# Antibody Fv variants against an HTH hxlR-type protein

The Fv covered a mixed surface on its target, an HTH hxlR-type domain-containing protein from Hyphomicrobiales. Part of that surface was helical and rich in charged and polar side chains, while the adjoining strands and loop placed nonpolar residues among arginines. All structures and binding effects described here were computed, and none was measured.

Target sequence: MENQTMADGEINMHEEMRRAFALLSGKWKLEIMWLLHQRIHRFGELRKAIPGITQHMLTAQLRELEADGLVSRTIFAEVPPRVEYEITQKARGLGPTMEALTAWWNEYGKSVPVKPSTRGRKARDG

Starting Fv: VH: EVQLVQSGAEVKKPGASVKVSCKASGYTLARNDMHWVRQAPGQGLEWIGGIIPQSGKPVYRRKFQGRVTMTADTSTSTVYMELSSLRSEDTAVYYCAREEIRTFDYWGQGTLVTVSS VL: DVQVTQSPSSLSASVGDRVTITCRSSQSLDSQDGPGGFSWYLHKPGKAPQLLIYEASKLASGVPDRFSGSGSGTDFTLTISSLQPEDFATYYCMQMTVSFATFGQGTKVEIK

This is the structural model for those sequences.
Amino acid sequence: MENQTMADGEINMHEEMRRAFALLSGKWKLEIMWLLHQRIHRFGELRKAIPGITQHMLTAQLRELEADGLVSRTIFAEVPPRVEYEITQKARGLGPTMEALTAWWNEYGKSVPVKPSTRGRKARDG
Amino acid sequence: EVQLVQSGAEVKKPGASVKVSCKASGYTLARNDMHWVRQAPGQGLEWIGGIIPQSGKPVYRRKFQGRVTMTADTSTSTVYMELSSLRSEDTAVYYCAREEIRTFDYWGQGTLVTVSS
Amino acid sequence: DVQVTQSPSSLSASVGDRVTITCRSSQSLDSQDGPGGFSWYLHKPGKAPQLLIYEASKLASGVPDRFSGSGSGTDFTLTISSLQPEDFATYYCMQMTVSFATFGQGTKVEIK
């Protein structure tokens, strides 16, 4: 039996990096953040701008982004009420990181095999 | 299991203020808006307002605008409602309620606030 | 402001009866700012309100299937198919849009 051990500091760093990437793991989060980076949007504007997103999914993704501090929701108590979404300063701080990732992908991404789409095969009971 | 635990009953004189707390457990406070609802004796449920815990941005029913302040402390998983310039008609049981999918799925046990001379 | 009118304000019924409560909202649920919600609650003195129905017709966890909700747009109905002793309470409907909530006036269901 072998054992691979890591120093406590190295384990903590890897856990923190996993948490950082998890912030962006939702299906539509990158699209939402890109749109809000361009300008403030209302819910209906976001829904129209993202083909295939449902009201339920947009609501869920926006709540996660808001809870993580990446998107801010402002409710204007007019009649009828109006809600606006905008990118936060925290999320704007990801800009240089996303530029670097994009540059790396542009250089190496064509060599990564494209996985074929797997249509909705159900795995009932396992 | 989600639990919302509120501070204890208060007796106040007219003109005073009251601050009610609601401590959340079993979920991350920042994930859901929190609302306050009251019921005066012999009356129905009345929504007071809500707060976005991550940003601390509140929205209040117009009737309470100017007298109510809602705050959130995500580090202690607690939200607060303060009602000032109390009147006898503010005597009520005050509830915090967690919003999920435009619905109040979990409620605090309620805090009786009595305003009397 | 959204108004929600609930009827009746009270009713008397016996165990086993079918009970129907209605609510009408001055505004429909959906807007450019996202979907609204319509829900029903049970409230007994000394206890916190309990969610019964969400999204107009879906049963909350642990709620018996004798409760059902229906409706869309501005008109909504709660039905209790066979009233039980624990169902004597006050019932409230609630509409929420863009984080603003409005309750109906309530319906007190009393034992005959």

Numbering is sequential along each chain and follows no antibody scheme. Binder residues are marked VH or VL, and all others belong to the target. Each mutant was built on the best design so far and compared with it.

## 1. VL Q32D and VL T97F

Together, VL Q32D in CDR-L1 and VL T97F in CDR-L3 were predicted to stabilize the complex. The aspartate kept the glutamine's backbone hydrogen bond with target G44 but not its packing against R42. The phenylalanine rested on target P81, whereas threonine had made no consistent contact. CDR-H3 also gained contacts with target T59 and A60. An aromatic ring suits a proline surface, although the gain could not be assigned to either substitution. Both were carried forward.

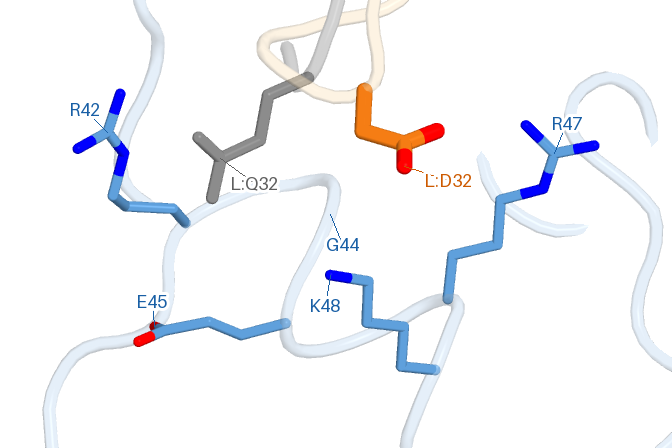
VL Q32D is shown with the old side chain in gray, the new one in orange, and target R42, G44, E45, R47 and K48 in blue. In every panel, a dashed line is a polar contact in that particular model; a bond that most other predictions lack is treated as absent in the text.

## 2. VL S99M

The CDR-L3 mutant VL S99M was expected to be a stronger binder. Serine had only grazed target R73 and I75, while methionine packed against I75, probably because its longer, flexible, nonpolar side chain could fit around the isoleucine. A salt bridge also appeared between VL D32 and target K48. This became the best design so far.

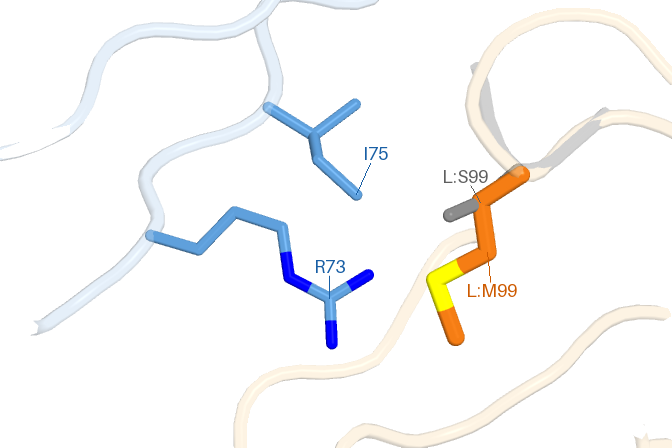
VL S99M is shown beside target R73 and I75.

## 3. VH Q54Y

VH Q54Y, in CDR-H2, left predicted binding essentially unchanged. Glutamine had lain against target A67; tyrosine instead packed against E66 and S72 and hydrogen-bonded to E66 and the R73 backbone. Meanwhile, VH D33 lost its salt bridge to target R63, which may have offset the new contacts. Glutamine was retained.

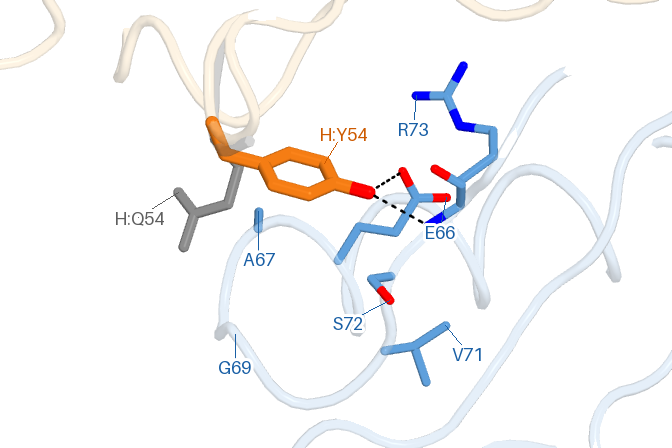
VH Q54Y is shown with target E66, A67, S72 and R73.

## 4. VL M99Y

VL M99Y was computed to be unfavorable. Tyrosine met target I75 as methionine had, but in CDR-L1 the salt bridge from VL D32 to target K48 and the packing of VL P35 against target Q55 disappeared. The rigid ring may have been harder to accommodate, shifting how the Fv sat. Methionine stayed.

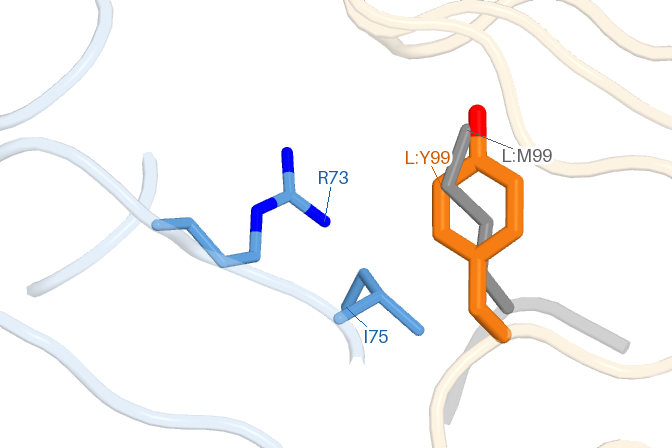
VL M99Y is shown next to target R73 and I75.

## 5. VH Q54I

With VH Q54I, the complex was predicted to be about as stable as before. Isoleucine preserved the packing against target A67 and extended it to E66, while VH R31 lost its contacts with target A67 and D68. As with tyrosine, added local contact brought no net benefit, and the substitution was not kept.

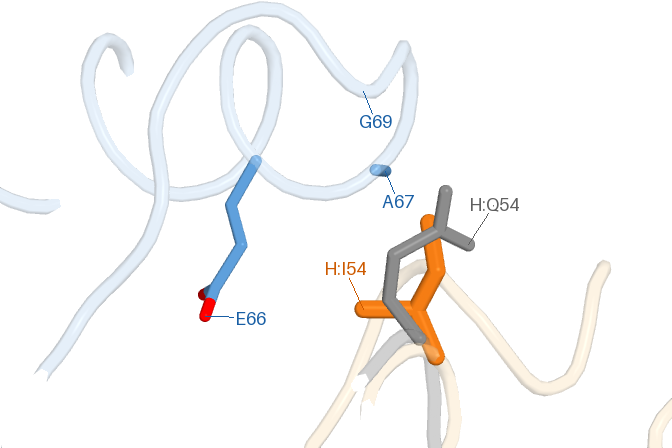
VH Q54I is shown with target E66, A67 and G69.

## 6. VH A30K

The CDR-H1 substitution VH A30K was computed to be neutral. Alanine and lysine both merely brushed target A67. At this edge of the interface, the added length and positive charge apparently found no partner, and alanine remained.

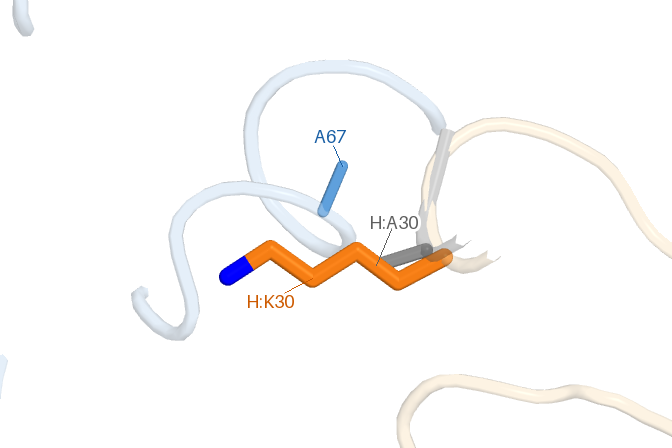
VH A30K is shown near target A67.

## 7. VH I52A

Shortening a CDR-H2 side chain through VH I52A made little difference to predicted binding. Isoleucine had packed against target R73, whereas alanine made only glancing contact with E66 and R73. That packing therefore seemed to contribute little. The best design so far kept its isoleucine.

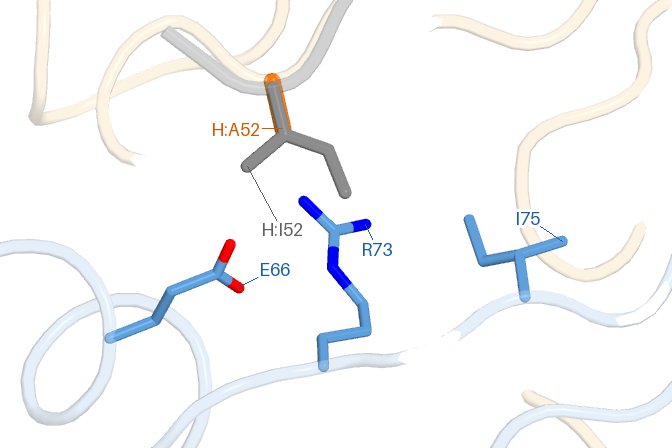
VH I52A is shown with target E66, R73 and I75.

## 8. VH D33W

VH D33W, in CDR-H1, was predicted to destabilize the complex severely. Aspartate had formed salt bridges with target R63 and R73. The tryptophan could not be placed reliably, so its contacts were uncertain. Removing a negative charge beside these arginines and adding a bulky ring were both plausible causes. The mutant was discarded.

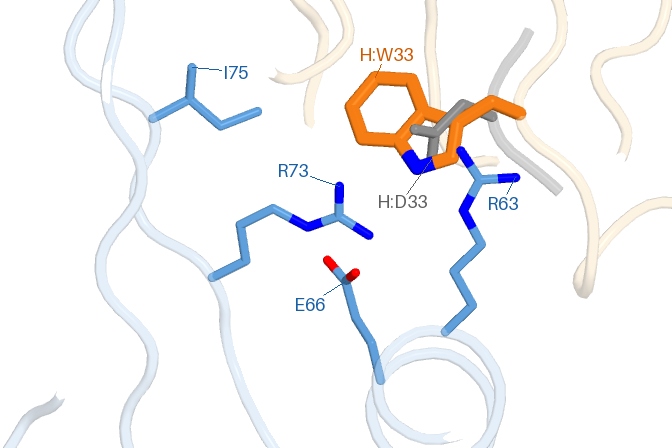
VH D33W is shown among target R63, E66, R73 and I75.

## 9. VL F97V and VL M99L

Combining VL F97V and VL M99L in CDR-L3 was expected to give a weaker binder. Valine lost the phenylalanine's contact with target P81, while leucine still lay against I75. Elsewhere, VH I101 came away from target H56 and A60, although VH K57 gained hydrogen bonds to target S72 and T74. This comparison could not separate the substitutions, and neither was kept.

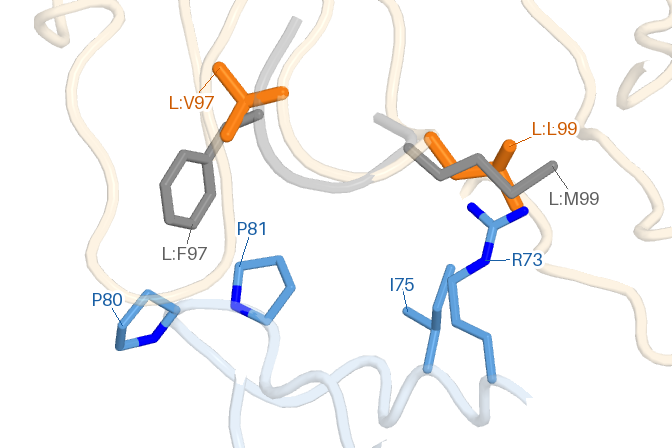
VL F97V and VL M99L are shown with target R73, I75, P80 and P81.

## 10. VL D32N

VL D32N had no appreciable effect on computed stability. In the best design so far, the aspartate made a backbone hydrogen bond with target G44 and salt bridges with R47 and K48, and it also packed against K48. Asparagine held no lasting contact, though VL E55 gained packing against target H56. The salt bridges thus appeared dispensable, perhaps because water competes well for such charges. Aspartate was retained.

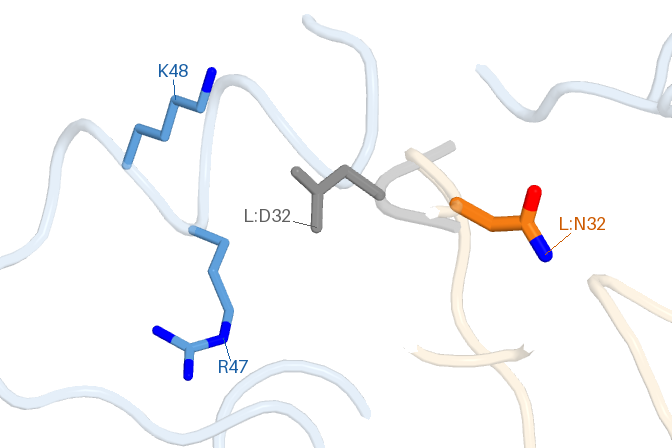
VL D32N is shown beside target R47 and K48.

## 11. VH R31Y

The CDR-H1 mutant VH R31Y was expected to bind about as well as the best design so far. Tyrosine maintained the arginine's packing against target A67 and replaced its salt bridge to D68 with a hydrogen bond. A positive charge did not seem necessary here, but the substitution offered no advantage and was not adopted.

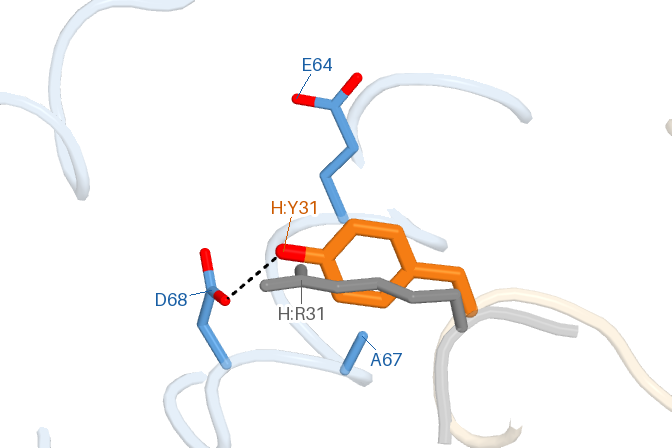
VH R31Y is shown with target E64, A67 and D68.

## 12. VH I52Q and VL D33W

The pairing of VH I52Q with VL D33W was computed to be highly unfavorable. Glutamine still packed against target R73 and added a hydrogen bond to its backbone. In CDR-L1, tryptophan gave up the aspartate's salt bridge with target R42 and lay against P80. Since VH position 52 had tolerated alanine, the VL substitution was the likelier cause, though it was not tested alone. Both were dropped.

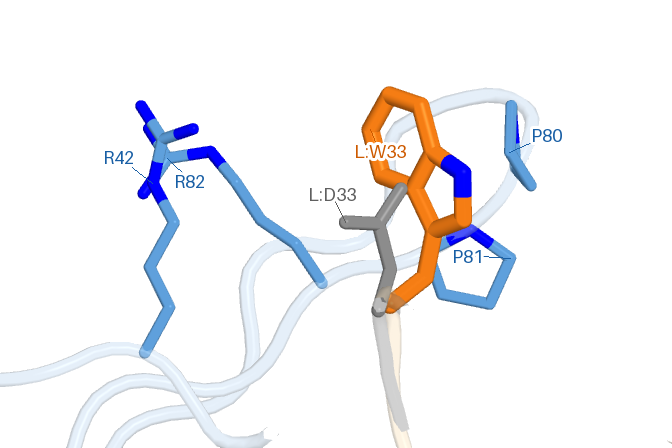
VL D33W is shown with target R42, P80, P81 and R82.

## 13. VL M99L

On its own, VL M99L was predicted to destabilize the complex. Both side chains packed against target I75, so the contacts did not explain the difference; branched leucine may simply have fitted less well than flexible methionine. The result also meant that the decline in mutant 9 need not have come from VL F97V. Methionine again stayed.

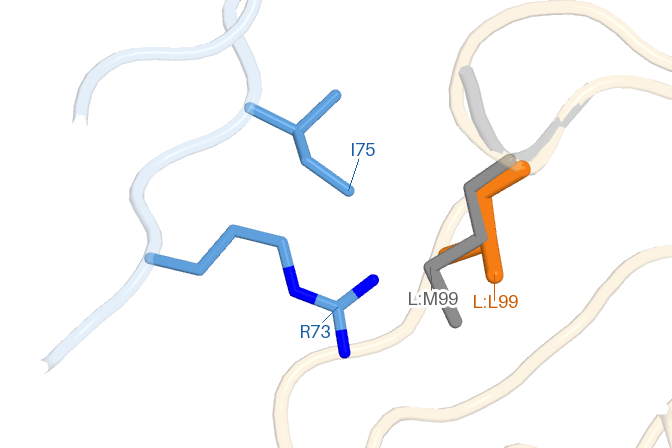
VL M99L is shown beside target R73 and I75.

## 14. VL G37D

VL G37D, in CDR-L1, was computed to be favorable. Glycine had made no persistent contact, and aspartate only skimmed target Q55. Elsewhere, VH R102 gained packing against target T59, while VL D32 lost its backbone hydrogen bond to target G44 and its salt bridge to R47. VH R31 also lost its salt bridge to target D68. These contacts gave no clear reason for the gain, which may have reflected a change in loop shape. The substitution was carried forward.

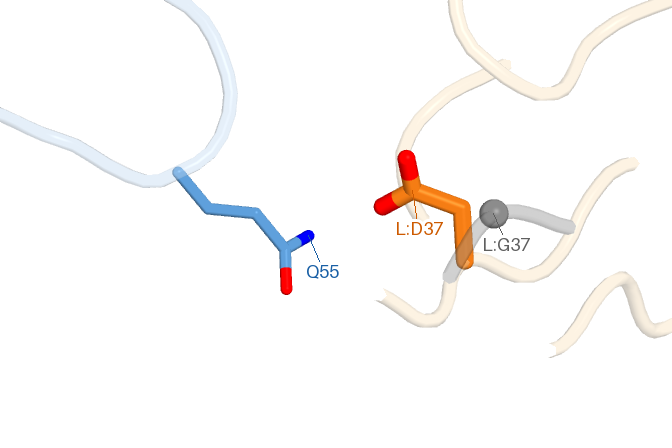
VL G37D is shown near target Q55.

## 15. VL P35L and VL E55R

A mutant carrying VL P35L in CDR-L1 and VL E55R in CDR-L2 was expected to be a weaker binder. Leucine kept the proline's contact with target F43 but not with Q55, and arginine lay against target H56 without the glutamate's hydrogen bond. VH R102 also lost its packing against target Q55 and T59 and sat near the like-charged R63. Either a looser loop or the charge reversal could have contributed. Neither substitution was kept.

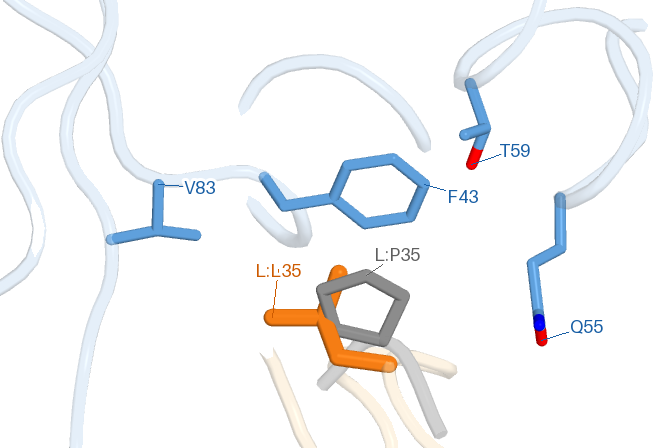
VL P35L is shown with target F43, Q55, T59 and V83.

## 16. VH I101D and VL D37T

VH I101D and VL D37T were jointly predicted to destabilize the complex. The CDR-H3 isoleucine had covered target H56, T59 and A60, whereas aspartate offered only a hydrogen bond to H56. Threonine lost the marginal VL contact with target Q55. Putting a charge where a nonpolar side chain had packed was plausibly costly, but so was removing the favorable VL D37. The pair was set aside.

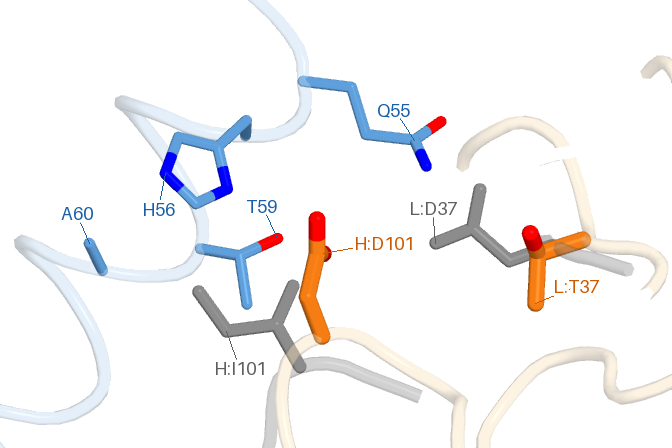
VH I101D and VL D37T are shown with target Q55, H56, T59 and A60.

## 17. VL D32Y and VL V98N

With VL D32Y and VL V98N, the Fv was expected to be a much weaker binder. Tyrosine lay against target E45, in place of the aspartate's contacts with R47 and K48. The CDR-L3 valine had nestled among target I75, P81, R82 and V83; asparagine lost I75 and R82 while adding a hydrogen bond to the P81 backbone. A polar amide in this largely nonpolar patch was a likely liability, although the tyrosine may have shared the blame. Neither was adopted.

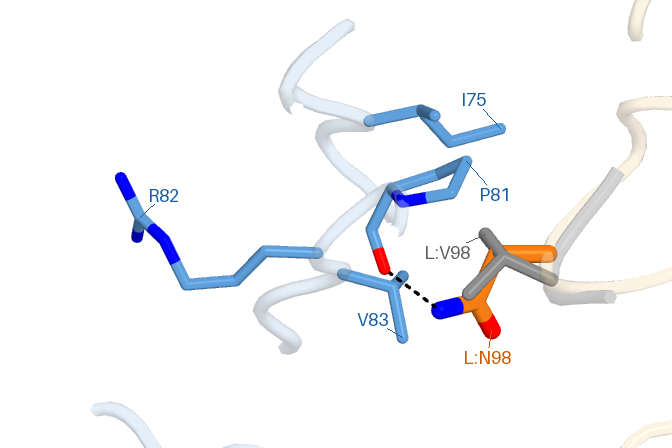
VL V98N is shown among target I75, P81, R82 and V83.

## The final design and what the target favored

Mutant 14 was the best overall and was predicted to be a far stronger binder than the starting Fv. It carried VL Q32D, VL G37D, VL T97F and VL S99M, with VH unchanged.

Final Fv: VH: EVQLVQSGAEVKKPGASVKVSCKASGYTLARNDMHWVRQAPGQGLEWIGGIIPQSGKPVYRRKFQGRVTMTADTSTSTVYMELSSLRSEDTAVYYCAREEIRTFDYWGQGTLVTVSS VL: DVQVTQSPSSLSASVGDRVTITCRSSQSLDSDDGPGDFSWYLHKPGKAPQLLIYEASKLASGVPDRFSGSGSGTDFTLTISSLQPEDFATYYCMQMFVMFATFGQGTKVEIK

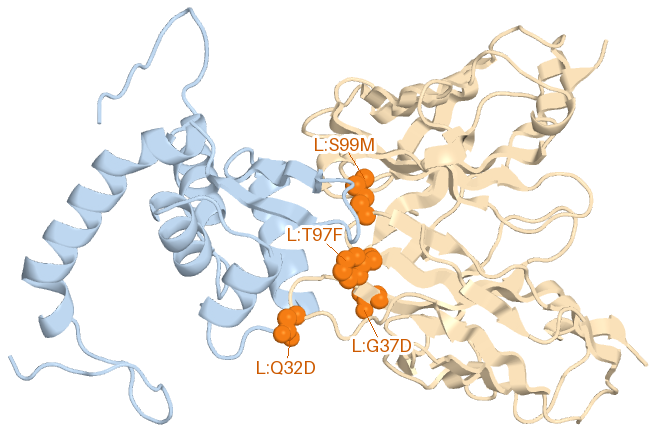
The final complex is shown with the target in pale blue, the binder in pale orange, and the side chains that differ from the start as orange spheres.

The predictions favored a nonpolar CDR-L3 over target I75 and P81, supplied by VL F97, V98, M99 and F100. The clearest preference was at VL position 99, where methionine outperformed serine, leucine and tyrosine. On the helical surface, the favored arrangement placed nonpolar VH I101 against target H56, T59 and A60, and VL P35 against target F43 and Q55. Hydrogen bonds ran from VH R102 to target T59 and from VL E55 to target H56. None of these helix-facing residues was tested alone.

The predictions also favored small acidic side chains at particular sites: VH D33 facing target R73, probably VL D33 facing target R42, and VL D37 for less evident reasons. By contrast, VH positions 30, 31, 52 and 54 tolerated the single substitutions tried without improving, and VL position 32 accepted asparagine.

The changes to avoid, by these predictions, were tryptophan in place of VH D33 and leucine or tyrosine in place of VL M99. Paired substitutions also argued, less directly, against a bulky replacement for VL D33, against changing VL P35 and VL E55 together, and against polar or charged side chains in place of VL V98 and VH I101.